# Editing an antibody Fv against a Bacillaceae ABM domain-containing protein

Target, an ABM domain-containing protein from Bacillaceae: MFVVNASFETEKKFEERLKQKAKKNKTEIEEAKGNLSFECWKKDSADKVEYIFVSKWEEKQFFQAWISREEHVNEHKEANKKKTKAFSEAMEIKKTLRFYEAVEEDILS

Starting Fv, with each chain numbered sequentially: VH: QVQLVQSGAEVKKPGASVKVSCKAFGYTFTSNFIHWVRQAPGQGLEWVGWIYPKLGMTRYAQKFQGRVTMTRDTSISTAYMELSRLRSDDTAVYYCARRREGPHGYLDSWGQGTMVTVSS VL: DIQMTQSPSSVSASVGDRVTIACQASQYINNDLNWYQQRPGKAPQLLIYAASNLQSGVPSRFSGSGSGTDFTLTINSLQPEDFATYYCQQSLPSRWTFGGGTKLEIK

A model of the two together, with the target as the first chain:
């Protein structure tokens, strides 16, 4: 089992954008081949909000196939925004990916 | 030799619940999915959902969301499917089937089926 | 959900005939398509996985082909034990769908 922790941190005033990203990702990830689960966790701090997308996959290759498609879609959207706004102040989102493999049950027993 | 052995036939009234068991033999129960598939009399196969016994994660067909619960007991290598608020059109043979982990999903071993009859 | 359409719904054929069964998906499913055989009163059995791969123990007279949305199961030189119902099933998304089935009857 392969586990992905995708962290998205931004200013609290932009939290609604993270909520919409979570809703979209839940729908798309749960339909993806090889997905086992999706959860979204939230952490508040003094001036920031963090949304963590935790997805579990049968194998790494299923996540890689899904994320490659999503990265292509996001690149297209970002290119269109830049084309439409020459000098827009963009919301800054700090994205961090962490990857894990489940420790087998027989090792823990 | 892989084998899936299901619980016996059940007769239920509308509005009741039924819980079908599926005991696995000849492989590592926690390393494989159990899918549930049903077949109404004279009809085709209909996918109900799967459980991943290692962690108990499930996925259900949208039609059954809110009425079906899949569980397992790893100590006895047994999967369960519970269907609530039964209707006459839930009358069917219910199969469990094994899917191995891997790049392609397919059901390579099937239980004998459990007839569930919902009579008014 | 991905709809799976099988044709024909039934076919009559003689021993020794070549039979072709079609399966169409409502959207692109790569090669994530399986075929099952169900004899009367029995549980289904896997024949073909990933469009074209024969399951262990399946006779070589069975073959599968296709990708994307259009798939076929072919039986070359039909045998008496091949009279059964055949189902295609897609496995691309995490939620699966079966075709309506094709009943193969002796002529």
């Amino acid at each position: 089992m392969f586990v992905v922790n995708a962290s998205f941190e931004t200013e609290k005033k932009f939290e609604e954008r993270l909520k919409q990203k979570a809703k979209k990702n839940k729908t798309e990830i749960e339909e993806a081949k090889g997905n086992l689960s999706f959860e979204c966790w939230k952490k508040d701090s003094a001036d920031k909000v963090e949304y963590i997308f935790v997805s579990k996959w049968e194998e790494k290759q299923f996540f890689q196939a899904w994320i490659s498609r999503e990265e292509h879609v996001n690149e297209h959207k970002e290119a269109n925004k830049k084309k439409t706004k020459a000098f827009s102040e963009a919301m800054e989102i700090k994205k961090t990916l962490r990857f894990y493999e489940a420790v087998e049950e027989d090792i823990l027993s | 030799q892989v084998q899936l052995v299901q619980s016996g036939a059940e007769v239920k009234k509308p509005g009741a619940s039924v819980k079908v068991s599926c005991k696995a033999f000849g492989y590592t129960f926690t390393s494989n999915f159990i899918h549930w598939v049903r077949q109404a009399p004279g009809q085709g196969l209909e996918w109900v959902g799967w459980i991943y016994p290692k962690l108990g994660m499930t996925r259900y067909a949208q039609k059954f969301q809110g009425r079906v619960t899949m569980t397992r007991d790893t100590s006895i290598s047994t999967a369960y499917m519970e269907l609530s608020r039964l209707r006459s059109d839930d009358t069917a043979v219910y199969y469990c089937a094994r899917r191995r982990e891997g790049p392609h999903g397919y059901l390579d071993s099937w239980g004998q089926g459990t007839m569930v009859t919902v009579s008014s | 959900d991905i709809q799976m359409t099988q044709s024909p719904s039934s076919v009559s054929a003689s021993v020794g005939d070549r039979v072709t069964i079609a399966c169409q998906a409502s959207q692109y499913i790569n090669n994530d398509l399986n075929w099952y055989q169900q004899r009367p009163g029995k549980a289904p059995q896997l024949l073909i996985y990933a469009a074209s791969n024969l399951q262990s123990g399946v006779p070589s007279r069975f073959s599968g082909s296709g990708s994307g949305t259009d798939f076929t199961l072919t039986i070359n030189s039909l045998q008496p034990e091949d009279f059964a119902t055949y189902y295609c099933q897609q496995s691309l998304p995490s939620r699966w769908t079966f075709g309506g089935g094709t009943k193969l009857e002796i002529k």

All structures and binding effects described here were computed, not measured.

## Mutant 1: VH Trp50Tyr and Arg59Ser

In CDR-H2, Trp50 rested against target Leu36, while Arg59 hydrogen-bonded to target Asn35 and the backbones of Glu30 and Leu36. Predicted binding after these edits was weaker, so the starting Fv remained the incumbent. No reliable pose emerged, but the shorter side chains may have fallen short of those partners.

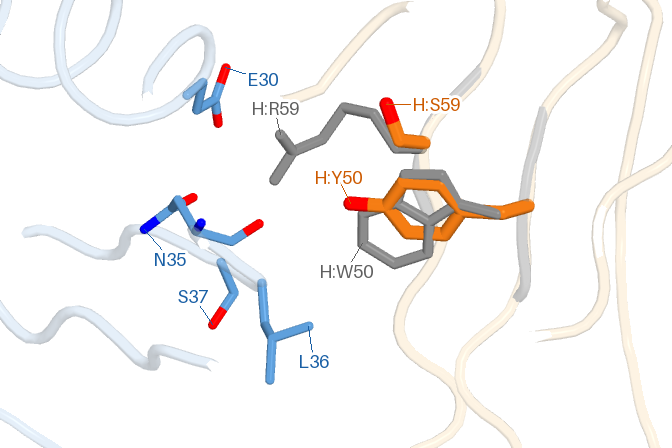
VH Trp50Tyr and Arg59Ser (old side chains gray, new orange), overlaid on the earlier pose beside target Glu30, Asn35, Leu36 and Ser37 (blue). Dashes in these pictures mark polar contacts in a single prediction; a bond that most other predictions lack is treated as absent in the text.

## Mutant 2: VH Arg99Tyr and VL Leu92Ala

Arg99 in CDR-H3 formed a salt bridge with target Glu58, and Leu92 in CDR-L3 grazed target Lys33. This mutant was a weaker predicted hit than the incumbent. It could not be placed confidently, though losing the charge pair was a plausible cause.

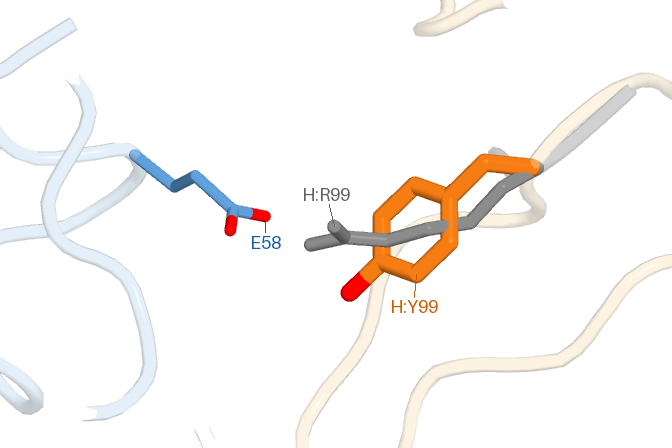
VH Arg99Tyr, overlaid on the earlier pose beside target Glu58.

## Mutant 3: VH Arg59His and VL Asp32Ser

VH Arg59 bonded to target Glu30, Asn35 and Leu36, while Asp32 in CDR-L1 made a salt bridge with target Lys33. The computed call was that binding went down. The pose was uncertain, but histidine lacks arginine's reach and serine lacks aspartate's charge, and either could have mattered.

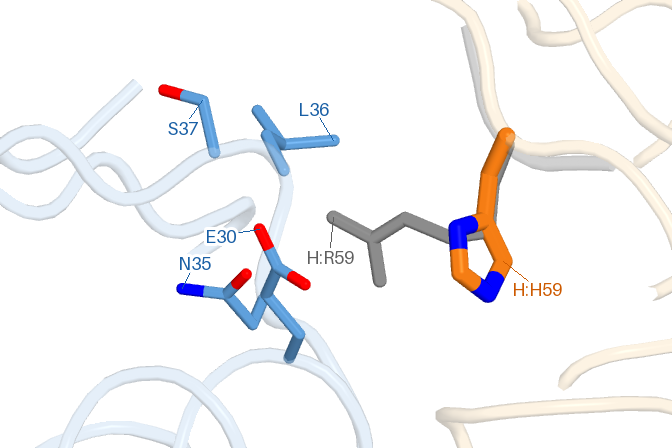
VH Arg59His, overlaid on the earlier pose near target Glu30, Asn35 and Leu36.

## Mutant 4: VH Pro103Asp and VL Leu92Ile

The backbone of Pro103 in CDR-H3 hydrogen-bonded to target Lys33, which VL Leu92 only brushed. The pair gave essentially no change in predicted binding, and the incumbent stayed. VH Asp103 formed a salt bridge with Lys33, VL Ile92 grazed target Glu31, and the VH Gly102 backbone gained a hydrogen bond to target Glu58. Trading one polar contact for others may have roughly broken even.

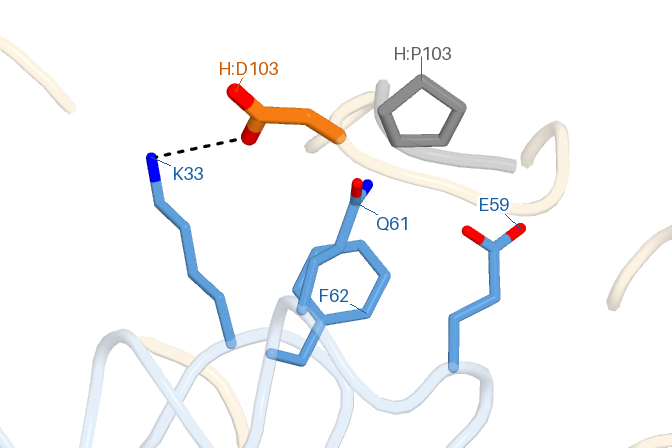
VH Pro103Asp with target Lys33, Glu59, Gln61 and Phe62.

## Mutant 5: VH Tyr52Asp and Arg99Trp

Tyr52 in CDR-H2 lay against target Leu36, and VH Arg99 paired with target Glu58. Binding after these edits was predicted to be weaker. There was no dependable pose, but both a carboxylate beside leucine and the loss of a salt bridge could have hurt.

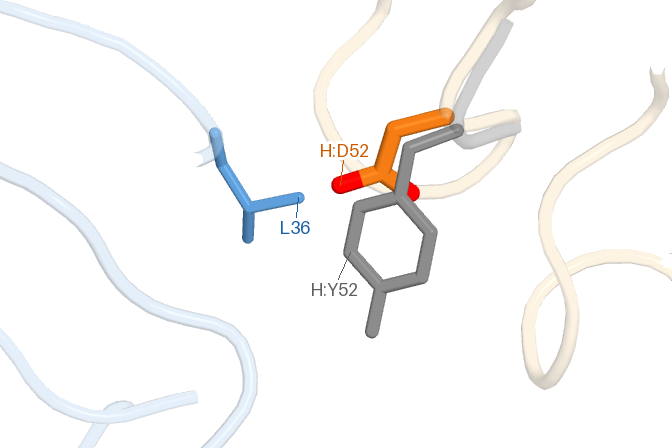
VH Tyr52Asp, overlaid on the earlier pose beside target Leu36.

## Mutant 6: VH Gly102Glu and VL Ser94Gly

Gly102 in CDR-H3 skimmed target Glu58 and Phe62, while Ser94 in CDR-L3 hydrogen-bonded to the backbones of target Glu30 and Glu31. The mutant was modelled as a weaker hit than the incumbent. Its placement was unresolved. The new glutamate may have been repelled by nearby target acids, or glycine may have loosened CDR-L3.

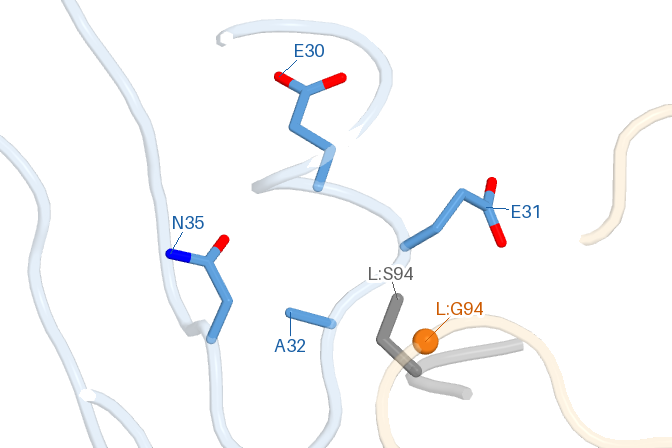
VL Ser94Gly, overlaid on the earlier pose near target Glu30 and Glu31.

## Mutant 7: VH Arg99Asn and Pro103Ile

These CDR-H3 residues held target Glu58 by a salt bridge and target Lys33 by a backbone hydrogen bond, respectively. The prediction had binding going down. No trustworthy pose resulted. Like tyrosine and tryptophan before it, asparagine removed the charge facing Glu58, suggesting a shared cause, although each came with a second edit.

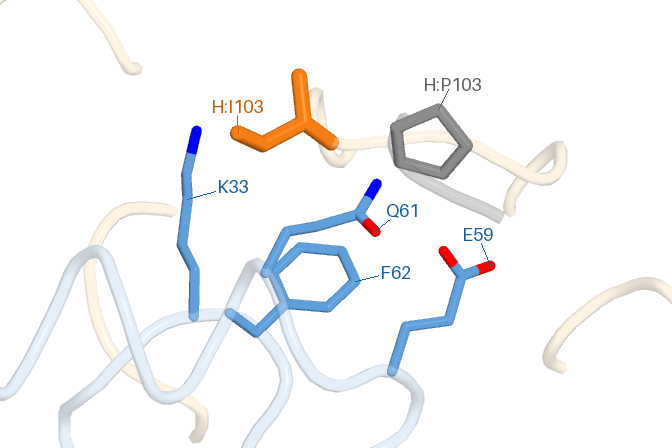
VH Pro103Ile with target Lys33, Glu59, Gln61 and Phe62.

## Mutant 8: VH Pro103Leu and VL Ser94Tyr

VH Pro103 bonded to target Lys33, and VL Ser94 to the target main chain at Glu30 and Glu31. Together the edits made a worse predicted binder. The new contacts could not be established, but losing proline's rigidity or serine's compact fit might have disturbed either loop.

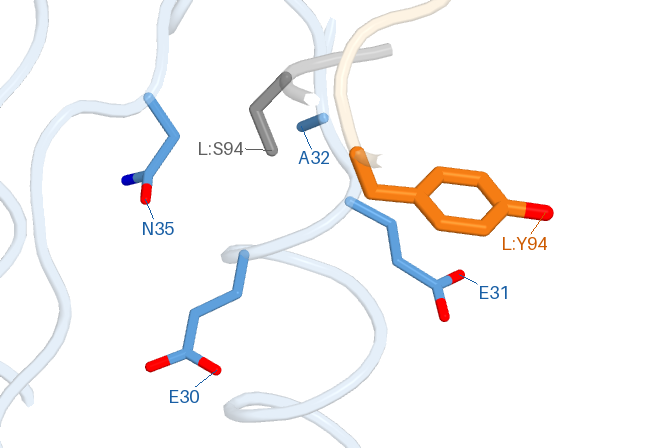
VL Ser94Tyr with target Glu30, Glu31, Ala32 and Asn35.

## Mutant 9: VH Gly102Tyr and VL Leu92Ala

Both old residues made only glancing contacts, VH Gly102 with target Glu58 and Phe62, and VL Leu92 with target Lys33. Predicted binding after these edits was stronger, and the mutant became the incumbent.

VH Tyr102 packed against target Glu59, Gln61 and Phe62 and hydrogen-bonded to Gln61, while VL Ala92 still only grazed Lys33. Elsewhere, VL Arg95 settled against target Glu31, and VH Pro103 lost its bond to Lys33. The aromatic ring probably covered surface that glycine had left bare, though neither edit was tested alone.

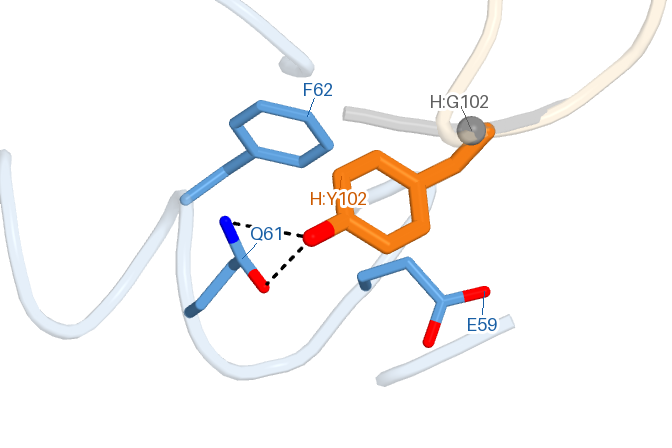
VH Gly102Tyr with target Glu59, Gln61 and Phe62.

## Mutant 10: VL Ser91Asp and Ser94Lys

In CDR-L3, Ser91 lightly touched target Lys33, and Ser94 bonded to the backbones of target Glu30 and Glu31. This was a far weaker predicted hit than the incumbent. No convincing pose emerged. The new charges looked complementary to the target's, but the site may have lacked room for the larger side chains.

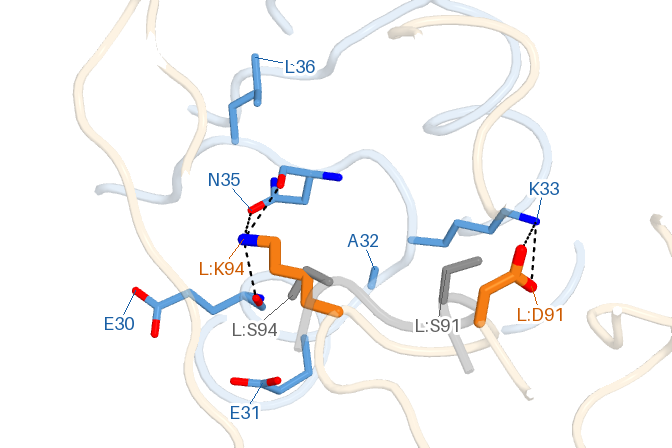
VL Ser91Asp and Ser94Lys with target Glu30, Glu31, Lys33 and their neighbours.

## Mutant 11: VH Glu101Arg and Gly105His

Neither CDR-H3 residue had a steady contact with the target. The computed call was that binding went up, and both edits were carried forward.

VH Arg101 formed a salt bridge with target Glu59. VH His105 packed against target Lys33 and Phe62 and hydrogen-bonded to Glu58. Meanwhile, VH Tyr102 lost its hydrogen bond to target Gln61, and VL Arg95 its packing against target Glu31. The charge reversal probably suited this acidic loop, and histidine may have filled a gap, but their contributions could not be separated.

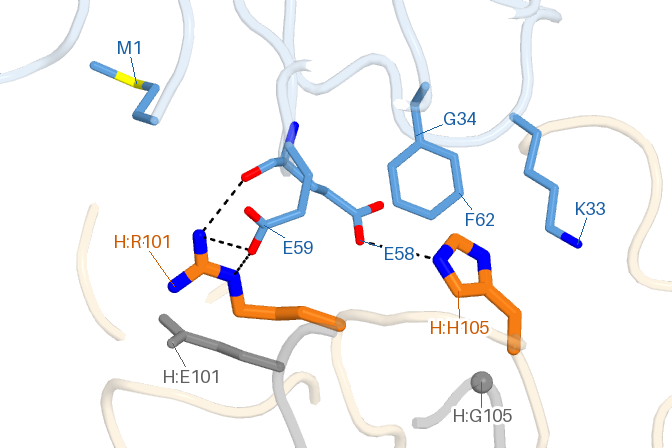
VH Glu101Arg and Gly105His with target Lys33, Glu58, Glu59 and Phe62.

## Mutant 12: VH Met57Asn and VL Asp32Tyr

Met57 in CDR-H2 leaned on target Leu36 and Lys56, while VL Asp32 paired with target Lys33. These edits made a far worse predicted binder. The geometry was uncertain, but giving up nonpolar packing and a salt bridge together could explain the drop.

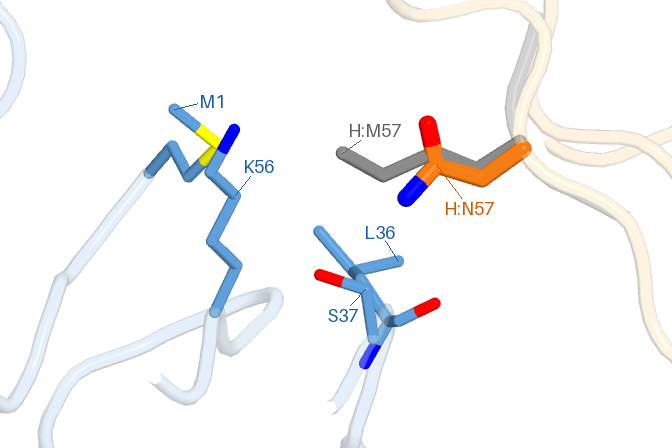
VH Met57Asn, overlaid on the earlier pose near target Met1, Leu36 and Lys56.

## Mutant 13: VL Pro93Arg

In the incumbent, Pro93 in CDR-L3 only brushed target Glu31. Binding after this single edit was predicted to be stronger, and the mutant took over as incumbent.

VL Arg93 packed against Glu31, although VL Arg95 lost its salt bridge to that residue and VL Ser94 lost its hydrogen bond to the target Glu30 backbone. Arg93 showed no salt bridge of its own, so the gain may have come from its longer reach and general attraction to the acidic helix.

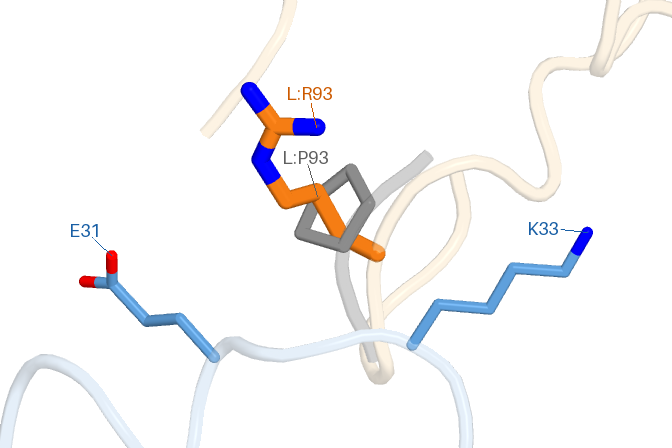
VL Pro93Arg with target Glu31 and Lys33.

## Mutant 14: VL Asp32Ala

VL Asp32 both packed against target Lys33 and formed a salt bridge with it. The prediction had binding going down, so aspartate stayed. Alanine scarcely reached the lysine. This lone edit isolated the value of Asp32, which most likely lay in its charge, something the earlier serine and tyrosine also lacked.

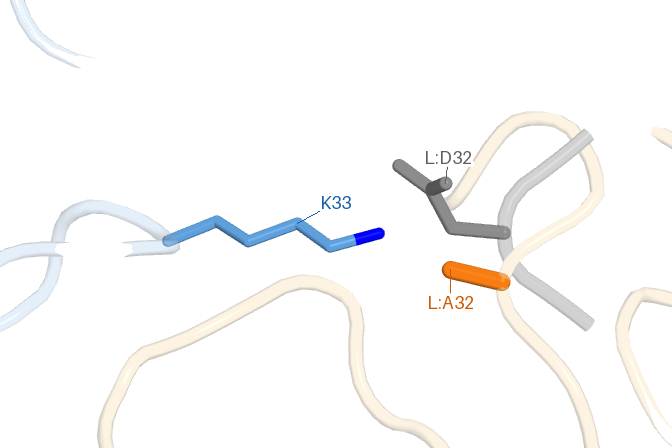
VL Asp32Ala with target Lys33.

## Mutant 15: VH Tyr52Pro and VL Ser94Tyr

VH Tyr52 rested on target Leu36, and VL Ser94 retained a main-chain hydrogen bond with target Glu31. The mutant was modelled as a far weaker hit than the incumbent. VH Pro52 made no lasting target contact, while VL Tyr94 lay against target Glu30 and Glu31 without that hydrogen bond. The added packing apparently could not offset the lost contacts, and proline may also have distorted CDR-H2.

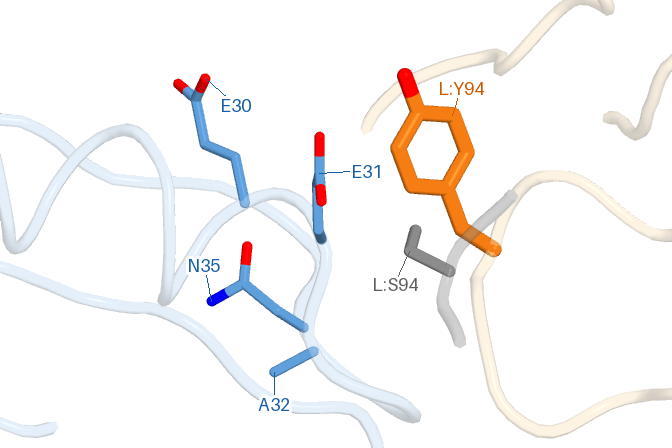
VL Ser94Tyr with target Glu30, Glu31, Ala32 and Asn35.

## The final design and what the target wants

Mutant 13 was the best overall, carrying VH Glu101Arg, Gly102Tyr and Gly105His with VL Leu92Ala and Pro93Arg. It was predicted to bind far better than the starting Fv, with moderate confidence in the modelled interface.

Final Fv: VH: QVQLVQSGAEVKKPGASVKVSCKAFGYTFTSNFIHWVRQAPGQGLEWVGWIYPKLGMTRYAQKFQGRVTMTRDTSISTAYMELSRLRSDDTAVYYCARRRRYPHHYLDSWGQGTMVTVSS VL: DIQMTQSPSSVSASVGDRVTIACQASQYINNDLNWYQQRPGKAPQLLIYAASNLQSGVPSRFSGSGSGTDFTLTINSLQPEDFATYYCQQSARSRWTFGGGTKLEIK

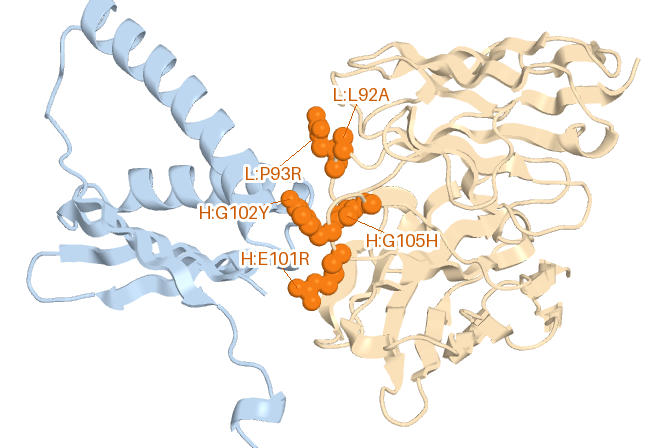
The final complex, with the target pale blue, the Fv pale orange and side chains that differ from the start as orange spheres.

The predictions favored aromatic and nonpolar side chains around target Leu36, supplied by VH Phe33, Trp50, Tyr52 and Met57, with the long hydrogen-bond donor VH Arg59 alongside. They also favored matched charges: VL Asp32 against target Lys33, and VH Arg99 and Arg101 against target Glu58 and Glu59. In CDR-H3, the preferred designs had rings in place of glycine at VH 102 and 105, both reaching target Phe62. In CDR-L3, they had arginine at VL 93 and a small serine at VL 94, both meeting target Glu31.

The predictions argued against neutralizing VL Asp32 or VH Arg99, shortening VH Arg59, thinning the packing around target Leu36, placing an acid at VH 102, or replacing VL Ser94 with glycine or a bulky residue. Only the preferences at VL 32 and 93 rested on single edits, while the rest were inferred from paired edits and modelled contacts.